# Reading a minibinder interface on an M15 metallopeptidase

The binder covers a mixed surface on an M15 family metallopeptidase from Cytophagales, where aromatic and aliphatic side chains lie among charged helices and loops.

Target sequence: MNIQDIFLDPVQAPAAPVLLSNRDIRRAHKRLQLAWEHLLRVWAQRHPDDPVPFLSQVYRSAIEQRAYYAQGRESLSVINELRDKAGLAPIDAEEAWRKVTNSPPGRSKHERTPSEAIDVAFVKKGTKRDLDWTPRLFLQVAKILREFDPKITWGADWNRNWNTKDERFIDSPHFEI

Starting binder, a 75-residue minibinder: RRRRRFLSDEDEAEFLASQERQLARFEAALARLEKLLSSGSSPETIASARRRLSRVSSKYGGDMARDISDLLRQL

Predicted structure:
Amino acid sequence: MNIQDIFLDPVQAPAAPVLLSNRDIRRAHKRLQLAWEHLLRVWAQRHPDDPVPFLSQVYRSAIEQRAYYAQGRESLSVINELRDKAGLAPIDAEEAWRKVTNSPPGRSKHERTPSEAIDVAFVKKGTKRDLDWTPRLFLQVAKILREFDPKITWGADWNRNWNTKDERFIDSPHFEI
Amino acid sequence: RRRRRFLSDEDEAEFLASQERQLARFEAALARLEKLLSSGSSPETIASARRRLSRVSSKYGGDMARDISDLLRQL
Repeated sequence: MNIQDIFLDPVQAPAAPVLLSNRDIRRAHKRLQLAWEHLLRVWAQRHPDDPVPFLSQVYRSAIEQRAYYAQGRESLSVINELRDKAGLAPIDAEEAWRKVTNSPPGRSKHERTPSEAIDVAFVKKGTKRDLDWTPRLFLQVAKILREFDPKITWGADWNRNWNTKDERFIDSPHFEI
Repeated sequence: RRRRRFLSDEDEAEFLASQERQLARFEAALARLEKLLSSGSSPETIASARRRLSRVSSKYGGDMARDISDLLRQL
């Protein structure tokens, strides 16, 4: 287990089972597992001075997806009921107006078993939890993953044409098959 | 359309420049809000800065939108 799993390991209480963390690459389809392994190997060689990428999500439950899909689409009270059922903190009205996903519950690639999506993240060097959104980092991830598997879709290039001018919804951490 | 499988150097530079400008607008809006909060500025000025931060962040989805939402709750 790398240090990133410690940062993103929310399931310390359920010690027993067979359940892998929602951020564990082994929850992903084999194509994504191989691509992730390739990414980490190439990253160490090409980007030794950059932050190391980690997984912020692999599997997402339908209950969680329903809560996220309701954001920007339902009333604040409905959204917070759904978020509570999913174990998510409540949000205020300004945040509730913002759409965070276009995939209806049941349609997200994260919900598949094995998961057909991964979300990649970085933390700023010298910090433990400050996420690093530098576009160059995500572009390099996308290039490396698609060198290995050209059919991987990036959330900043949904039609895989490397022309981001035609994208209206950008989810740079997101990669799917 | 023919799918492009590789970025040219020019297309990569254009992509980065566009994304960096958008991120810089977000970071500037965040920094302004943080400064106004720390300086005890008027509620009206703070509310205006919050609306700008919300507008410049509205394009982001997924994990970025959730992280931005969590940050906004802290502020």

The binder's first helix lies along target P135 and L139, its second reaches target E94 and R98, and its third runs past target W133 and D119. All structures and outcomes here are computed predictions, with no measured affinity behind them. Each mutant is compared with the parent, the best design so far. Changes are always in the binder, and target residues are labelled as such.

## 1. R5->M/E14->Q/S69->N

R5 grazes target P150 and W162, E14 forms a salt bridge with target K165, and S69 touches target E95 and hydrogen-bonds to target R98.

The mutant is predicted to be tolerated, with no clear gain, so the parent stays. N69 reproduces serine's contacts and M5 still brushes target W162. Q14 gives up the salt bridge, which suggests that this ion pair is dispensable.

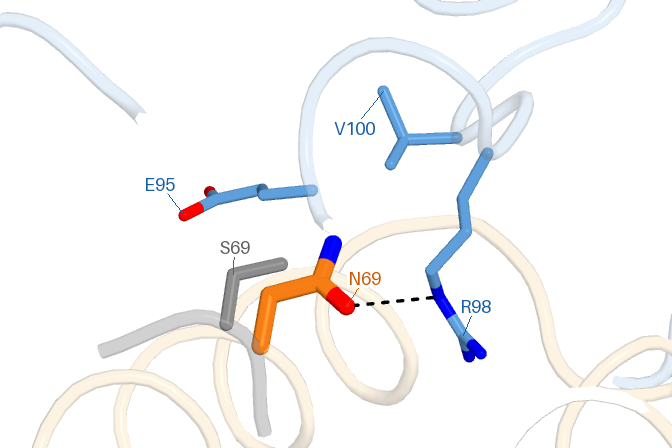
S69->N beside target E95, R98 and V100, with the old side chain in gray, the new one in orange and target residues in blue. Here and below, any dashes link polar atoms that lie close in one sampled model; a bond that most other predictions lack is treated as absent in the text.

## 2. L16->Y/G61->K

L16 rests against target P135, R136 and L139. G61, in a loop, shares a backbone hydrogen bond with target I170.

The calculation disfavors this pair, and the parent is kept. No reliable pose emerges. Tyrosine may crowd the leucine's site, or the loop may need glycine's flexibility.

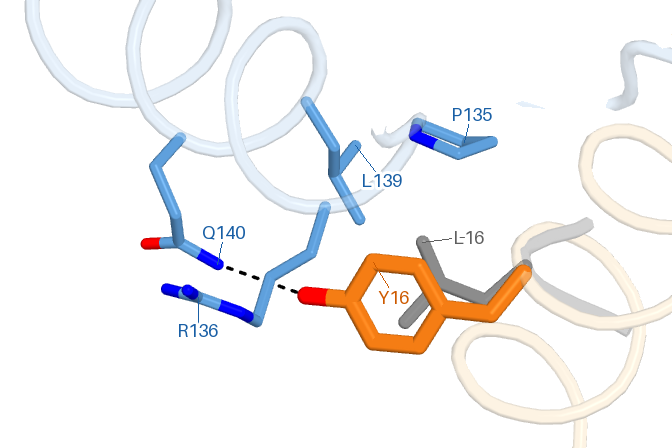
L16->Y near target P135, R136, L139 and Q140.

## 3. R5->I/F15->N

R5 lies at the fringe of the interface, while F15 nestles against target L139, W154 and T164.

This mutant is predicted to be damaging and is dropped. Its placement on the target is uncertain. The likelier cause is N15, since a small polar amide cannot cover the nonpolar surface that a ring does.

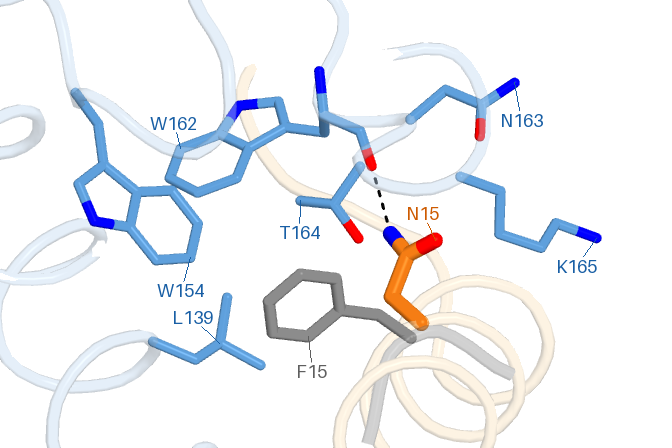
F15->N among target L139, W154, W162 and T164.

## 4. R5->E/L7->M/D67->Q

R5 makes only glancing contacts, L7 leans on target W162, and D67 lies against target L131 and W133.

The combination is favored by the calculation and becomes the parent. E5 makes a backbone hydrogen bond to target W162, and M7 keeps leucine's contact. Q67 retains both neighbors and hydrogen-bonds to target S56. A neutral amide plausibly suits this partly nonpolar site better than a carboxylate, though the three changes share the credit.

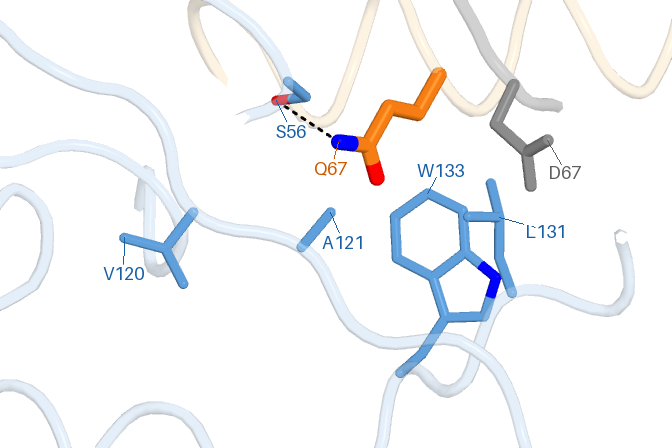
D67->Q with target S56, L131 and W133.

## 5. S18->R/S69->Y

S18 has no lasting target contact. In this parent, S69 hydrogen-bonds to target E95 and R98.

The pair is predicted to be advantageous, and both changes carry forward. R18 reaches far enough to hydrogen-bond to target T164 and touch target K165. Y69 trades serine's hydrogen bonds for packing against the same two residues. Charged side chains have nonpolar stems that a ring can cover, so either change could help by enlarging the interface.

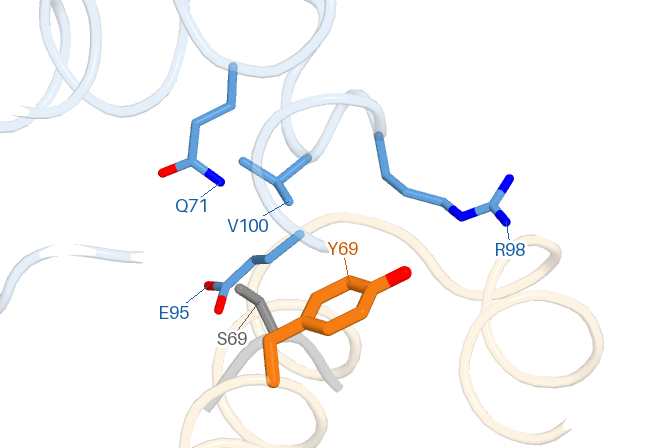
S69->Y beside target E95, R98 and V100.

## 6. F26->N/R73->Q

F26 only skims target W133. R73 touches target I91 and forms a salt bridge with target E95, although it also sits near the like charge of target R83.

The calculation strongly disfavors the mutant, leaving the parent in place. The complex cannot be modelled with confidence. Losing the salt bridge may matter, or F26 may support the binder's own fold.

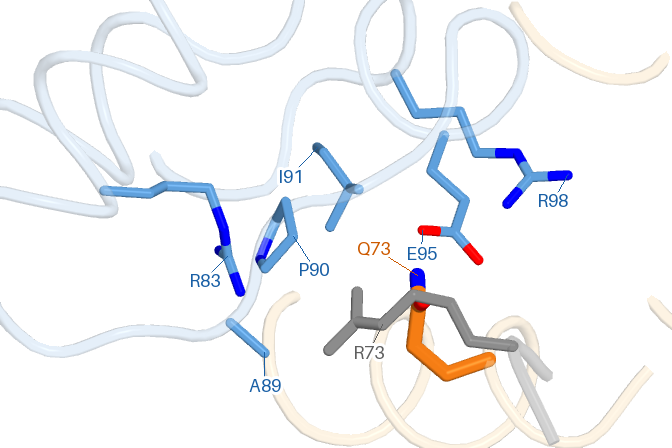
R73->Q near target R83, I91 and E95.

## 7. L23->V/D63->S

L23 contacts target W133. D63 hydrogen-bonds to target S56 and, through the backbone, to target D171, but presses against the negatively charged target D119.

These changes are predicted to be neutral and are not adopted. V23 touches target W133 and P135. S63 removes the charge conflict and adds a hydrogen bond to target D171, while losing the one to target S56. Gains and losses may cancel.

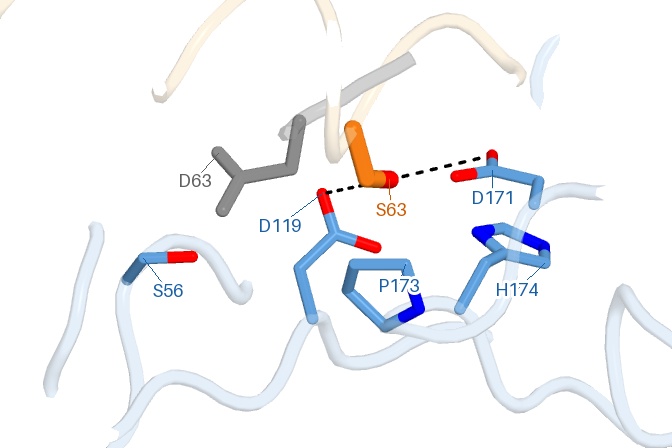
D63->S among target S56, D119, D171 and P173.

## 8. S54->F/I68->M

S54, on the second helix, hydrogen-bonds to target E94 and R98. I68 sits against target W133.

This mutant is strongly favored by the calculation and takes over as parent. F54 spreads across target E94, E95 and R98, while M68 stays on target W133. Nearby, binder R50 gains a salt bridge with target D92. As at position 69, a ring covering charged side chains may be worth more than serine's exposed hydrogen bonds, although methionine's contribution cannot be separated out.

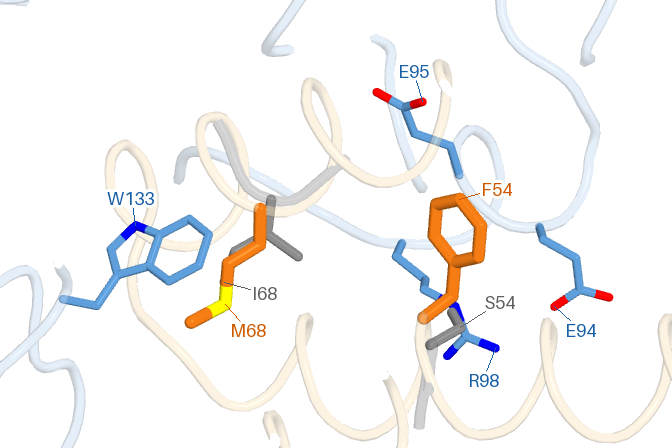
S54->F and I68->M with target E94, E95, R98 and W133.

## 9. F15->Y/D63->S

F15 now contacts target W154, A156 and T164. D63 still bonds to target S56 and D171, close to the acidic target D119.

The calculation favors the pair, giving a new parent. Y15 keeps the ring contacts, adds target P135 and L139, and hydrogen-bonds to target S172. S63 hydrogen-bonds to both target D119 and D171, and binder Q67 gains a bond to the backbone of target V120. Because S63 brought no net gain in mutant 7, tyrosine is an appealing explanation, but the background and accompanying change differ.

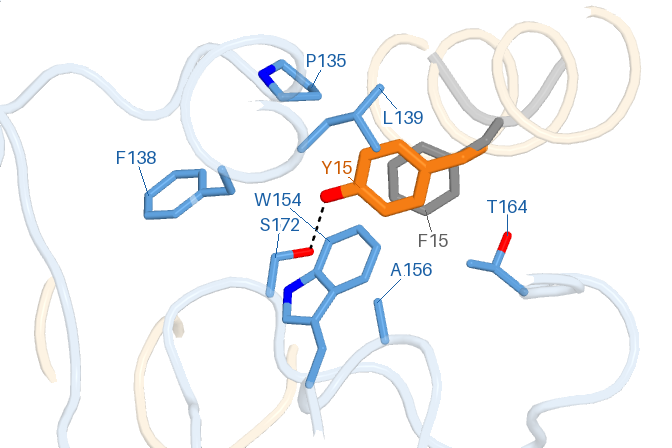
F15->Y with target P135, L139, W154, A156, T164 and S172.

## 10. Q19->M/S41->A

Q19 rests on target P135, and S41 is a loop residue with no regular target partner.

Both changes together are predicted to be tolerated, without displacing the parent. M19 keeps the proline contact and adds target I170, while A41 stays clear. Extra contact alone evidently does not guarantee a better prediction.

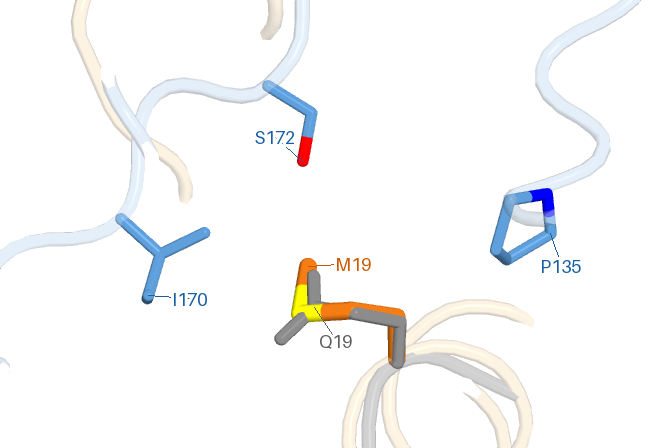
Q19->M near target P135, I170 and S172.

## 11. G61->S/M64->V/Q67->L

G61 makes its backbone bond to target I170. M64 fits against target W133, F138 and P173, with a backbone bond to target D171. Q67 hydrogen-bonds to target W133 and the backbone of target V120.

The mutant is predicted to be severely damaging and is discarded. S61 bonds to target D171 in place of I170, and the shorter V64 loses target F138 and the backbone bond. L67 touches target S56 and W133, but its side chain cannot hydrogen-bond. These neighboring losses probably add up.

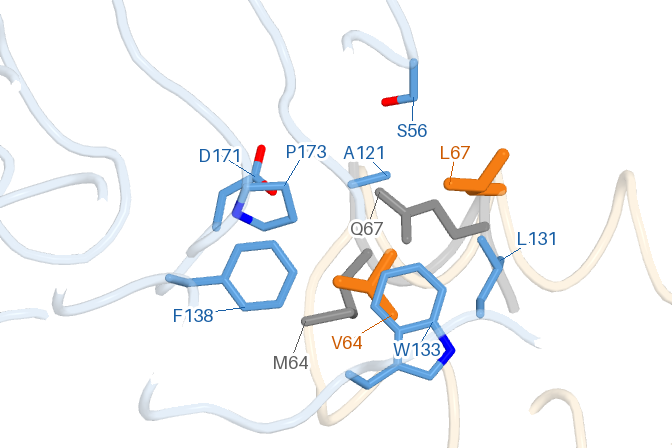
Q67->L and M64->V with target S56, W133, F138, D171 and P173.

## 12. Y15->F/Q67->D

Y15 combines broad ring contacts with its bond to target S172. Q67 bonds to target V120 and W133.

Restoring these two starting residues is heavily disfavored by the calculation, so the parent stands. The binder shifts, and F15 retains only target W154 and A156. D67 still touches target W133 and bonds to target S56, but both of glutamine's hydrogen bonds are gone. The hydroxyl and amide may together help fix the binder's position.

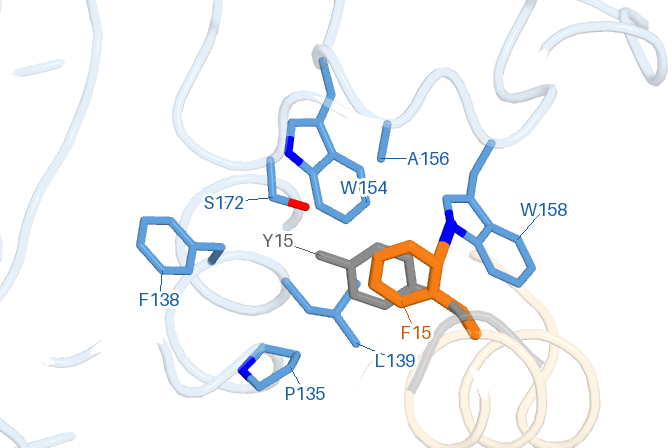
Y15->F with target P135, L139, W154, A156 and S172.

## 13. R3->N/R55->A

R3 sits near the like charge of target R160, and R55 makes slight contact with target R98.

The calculation is indifferent to this pair, and the parent is unchanged. N3 has no persistent contact, and A55 just brushes target W97 and R98. Both positions appear too peripheral for removing their charges to matter much.

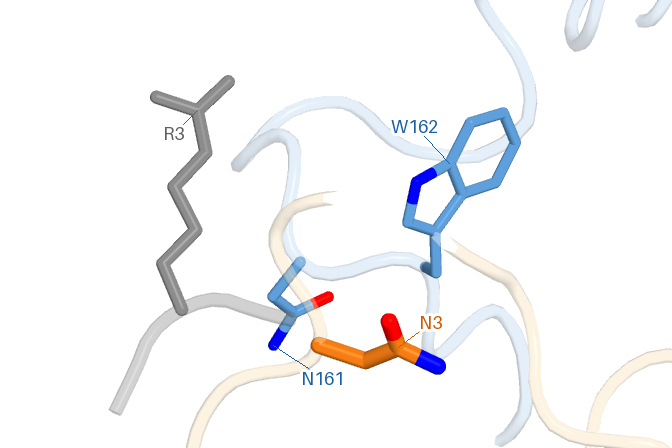
R3->N near target N161 and W162, with the old binder superimposed on the new pose.

## 14. Y15->R/Q19->G/F26->M

Y15 occupies the site around target W154, Q19 touches target P135, and F26 now lies against target W133.

Severe damage is predicted, and none of the changes is kept. No dependable binding geometry is found. Arginine would put a charge on a largely nonpolar patch, glycine tends to weaken helices, and M26 removes another ring. Any of these could be responsible.

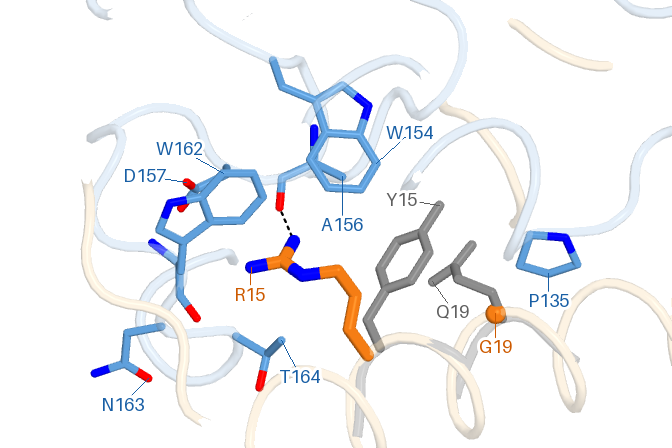
Y15->R and Q19->G near target P135, W154, A156 and T164.

## 15. R3->V/E12->W/Q67->L

R3 lies near target R160. E12 touches target L139 and forms a salt bridge with target K143, and Q67 makes its two hydrogen bonds.

This mutant is disfavored by the calculation, and the parent remains. V3 makes no steady contact. W12 touches target L139, W154 and W162 but gives up the salt bridge, and L67 keeps only nonpolar contact with target W133. Binder Y15 also loses its bond to target S172. The added hydrophobic surface apparently fails to repay the lost polar interactions.

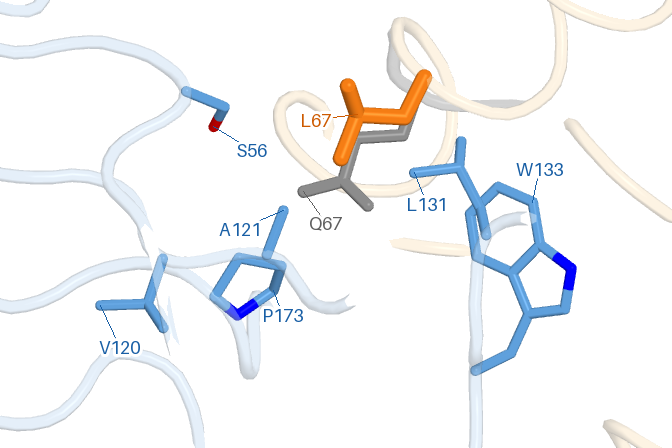
Q67->L with target S56, V120, L131 and W133.

## What this target wants from a binder

The best design is mutant 9, which carries R5->E/L7->M/F15->Y/S18->R/S54->F/D63->S/D67->Q/I68->M/S69->Y. The calculation strongly favors it over the start and models its interface with confidence.

Final binder: RRRREFMSDEDEAEYLARQERQLARFEAALARLEKLLSSGSSPETIASARRRLFRVSSKYGGSMARQMYDLLRQL

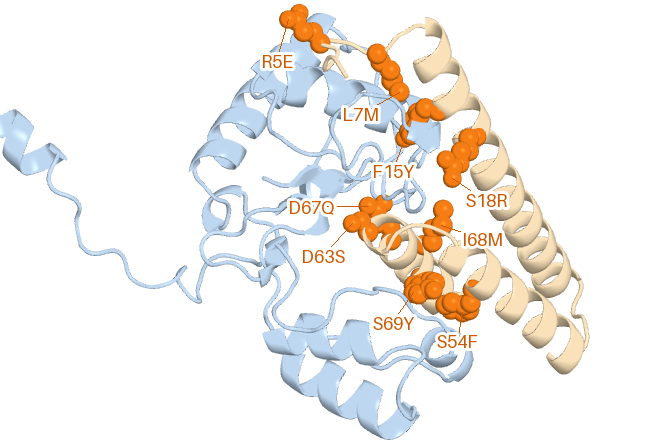
The final complex, with the target in pale blue, the binder in pale orange and side chains that differ from the start as orange spheres.

Since every mutant combines changes, preferences at single positions are inferences. On the first helix, the predictions favor an aromatic residue at 15, ideally tyrosine, which covers target L139 and W154 while bonding to target S172. L16 supplies neighboring nonpolar contact. They also favor rings at 54 and 69, lying over the charged patch of target E94, E95 and R98.

Around target W133, the favored designs have methionines at 64 and 68 and a glutamine at 67 that both packs and hydrogen-bonds. A small, neutral hydrogen-bond donor at 63 suits target D119 and D171.

The predictions argue against asparagine or arginine at 15 and against leucine or aspartate at 67. G61, F26 and the salt-bridging E12 and R73 are best retained, since every mutant altering them is disfavored. Peripheral binder positions such as 3, 41 and 55 appear to leave the most freedom.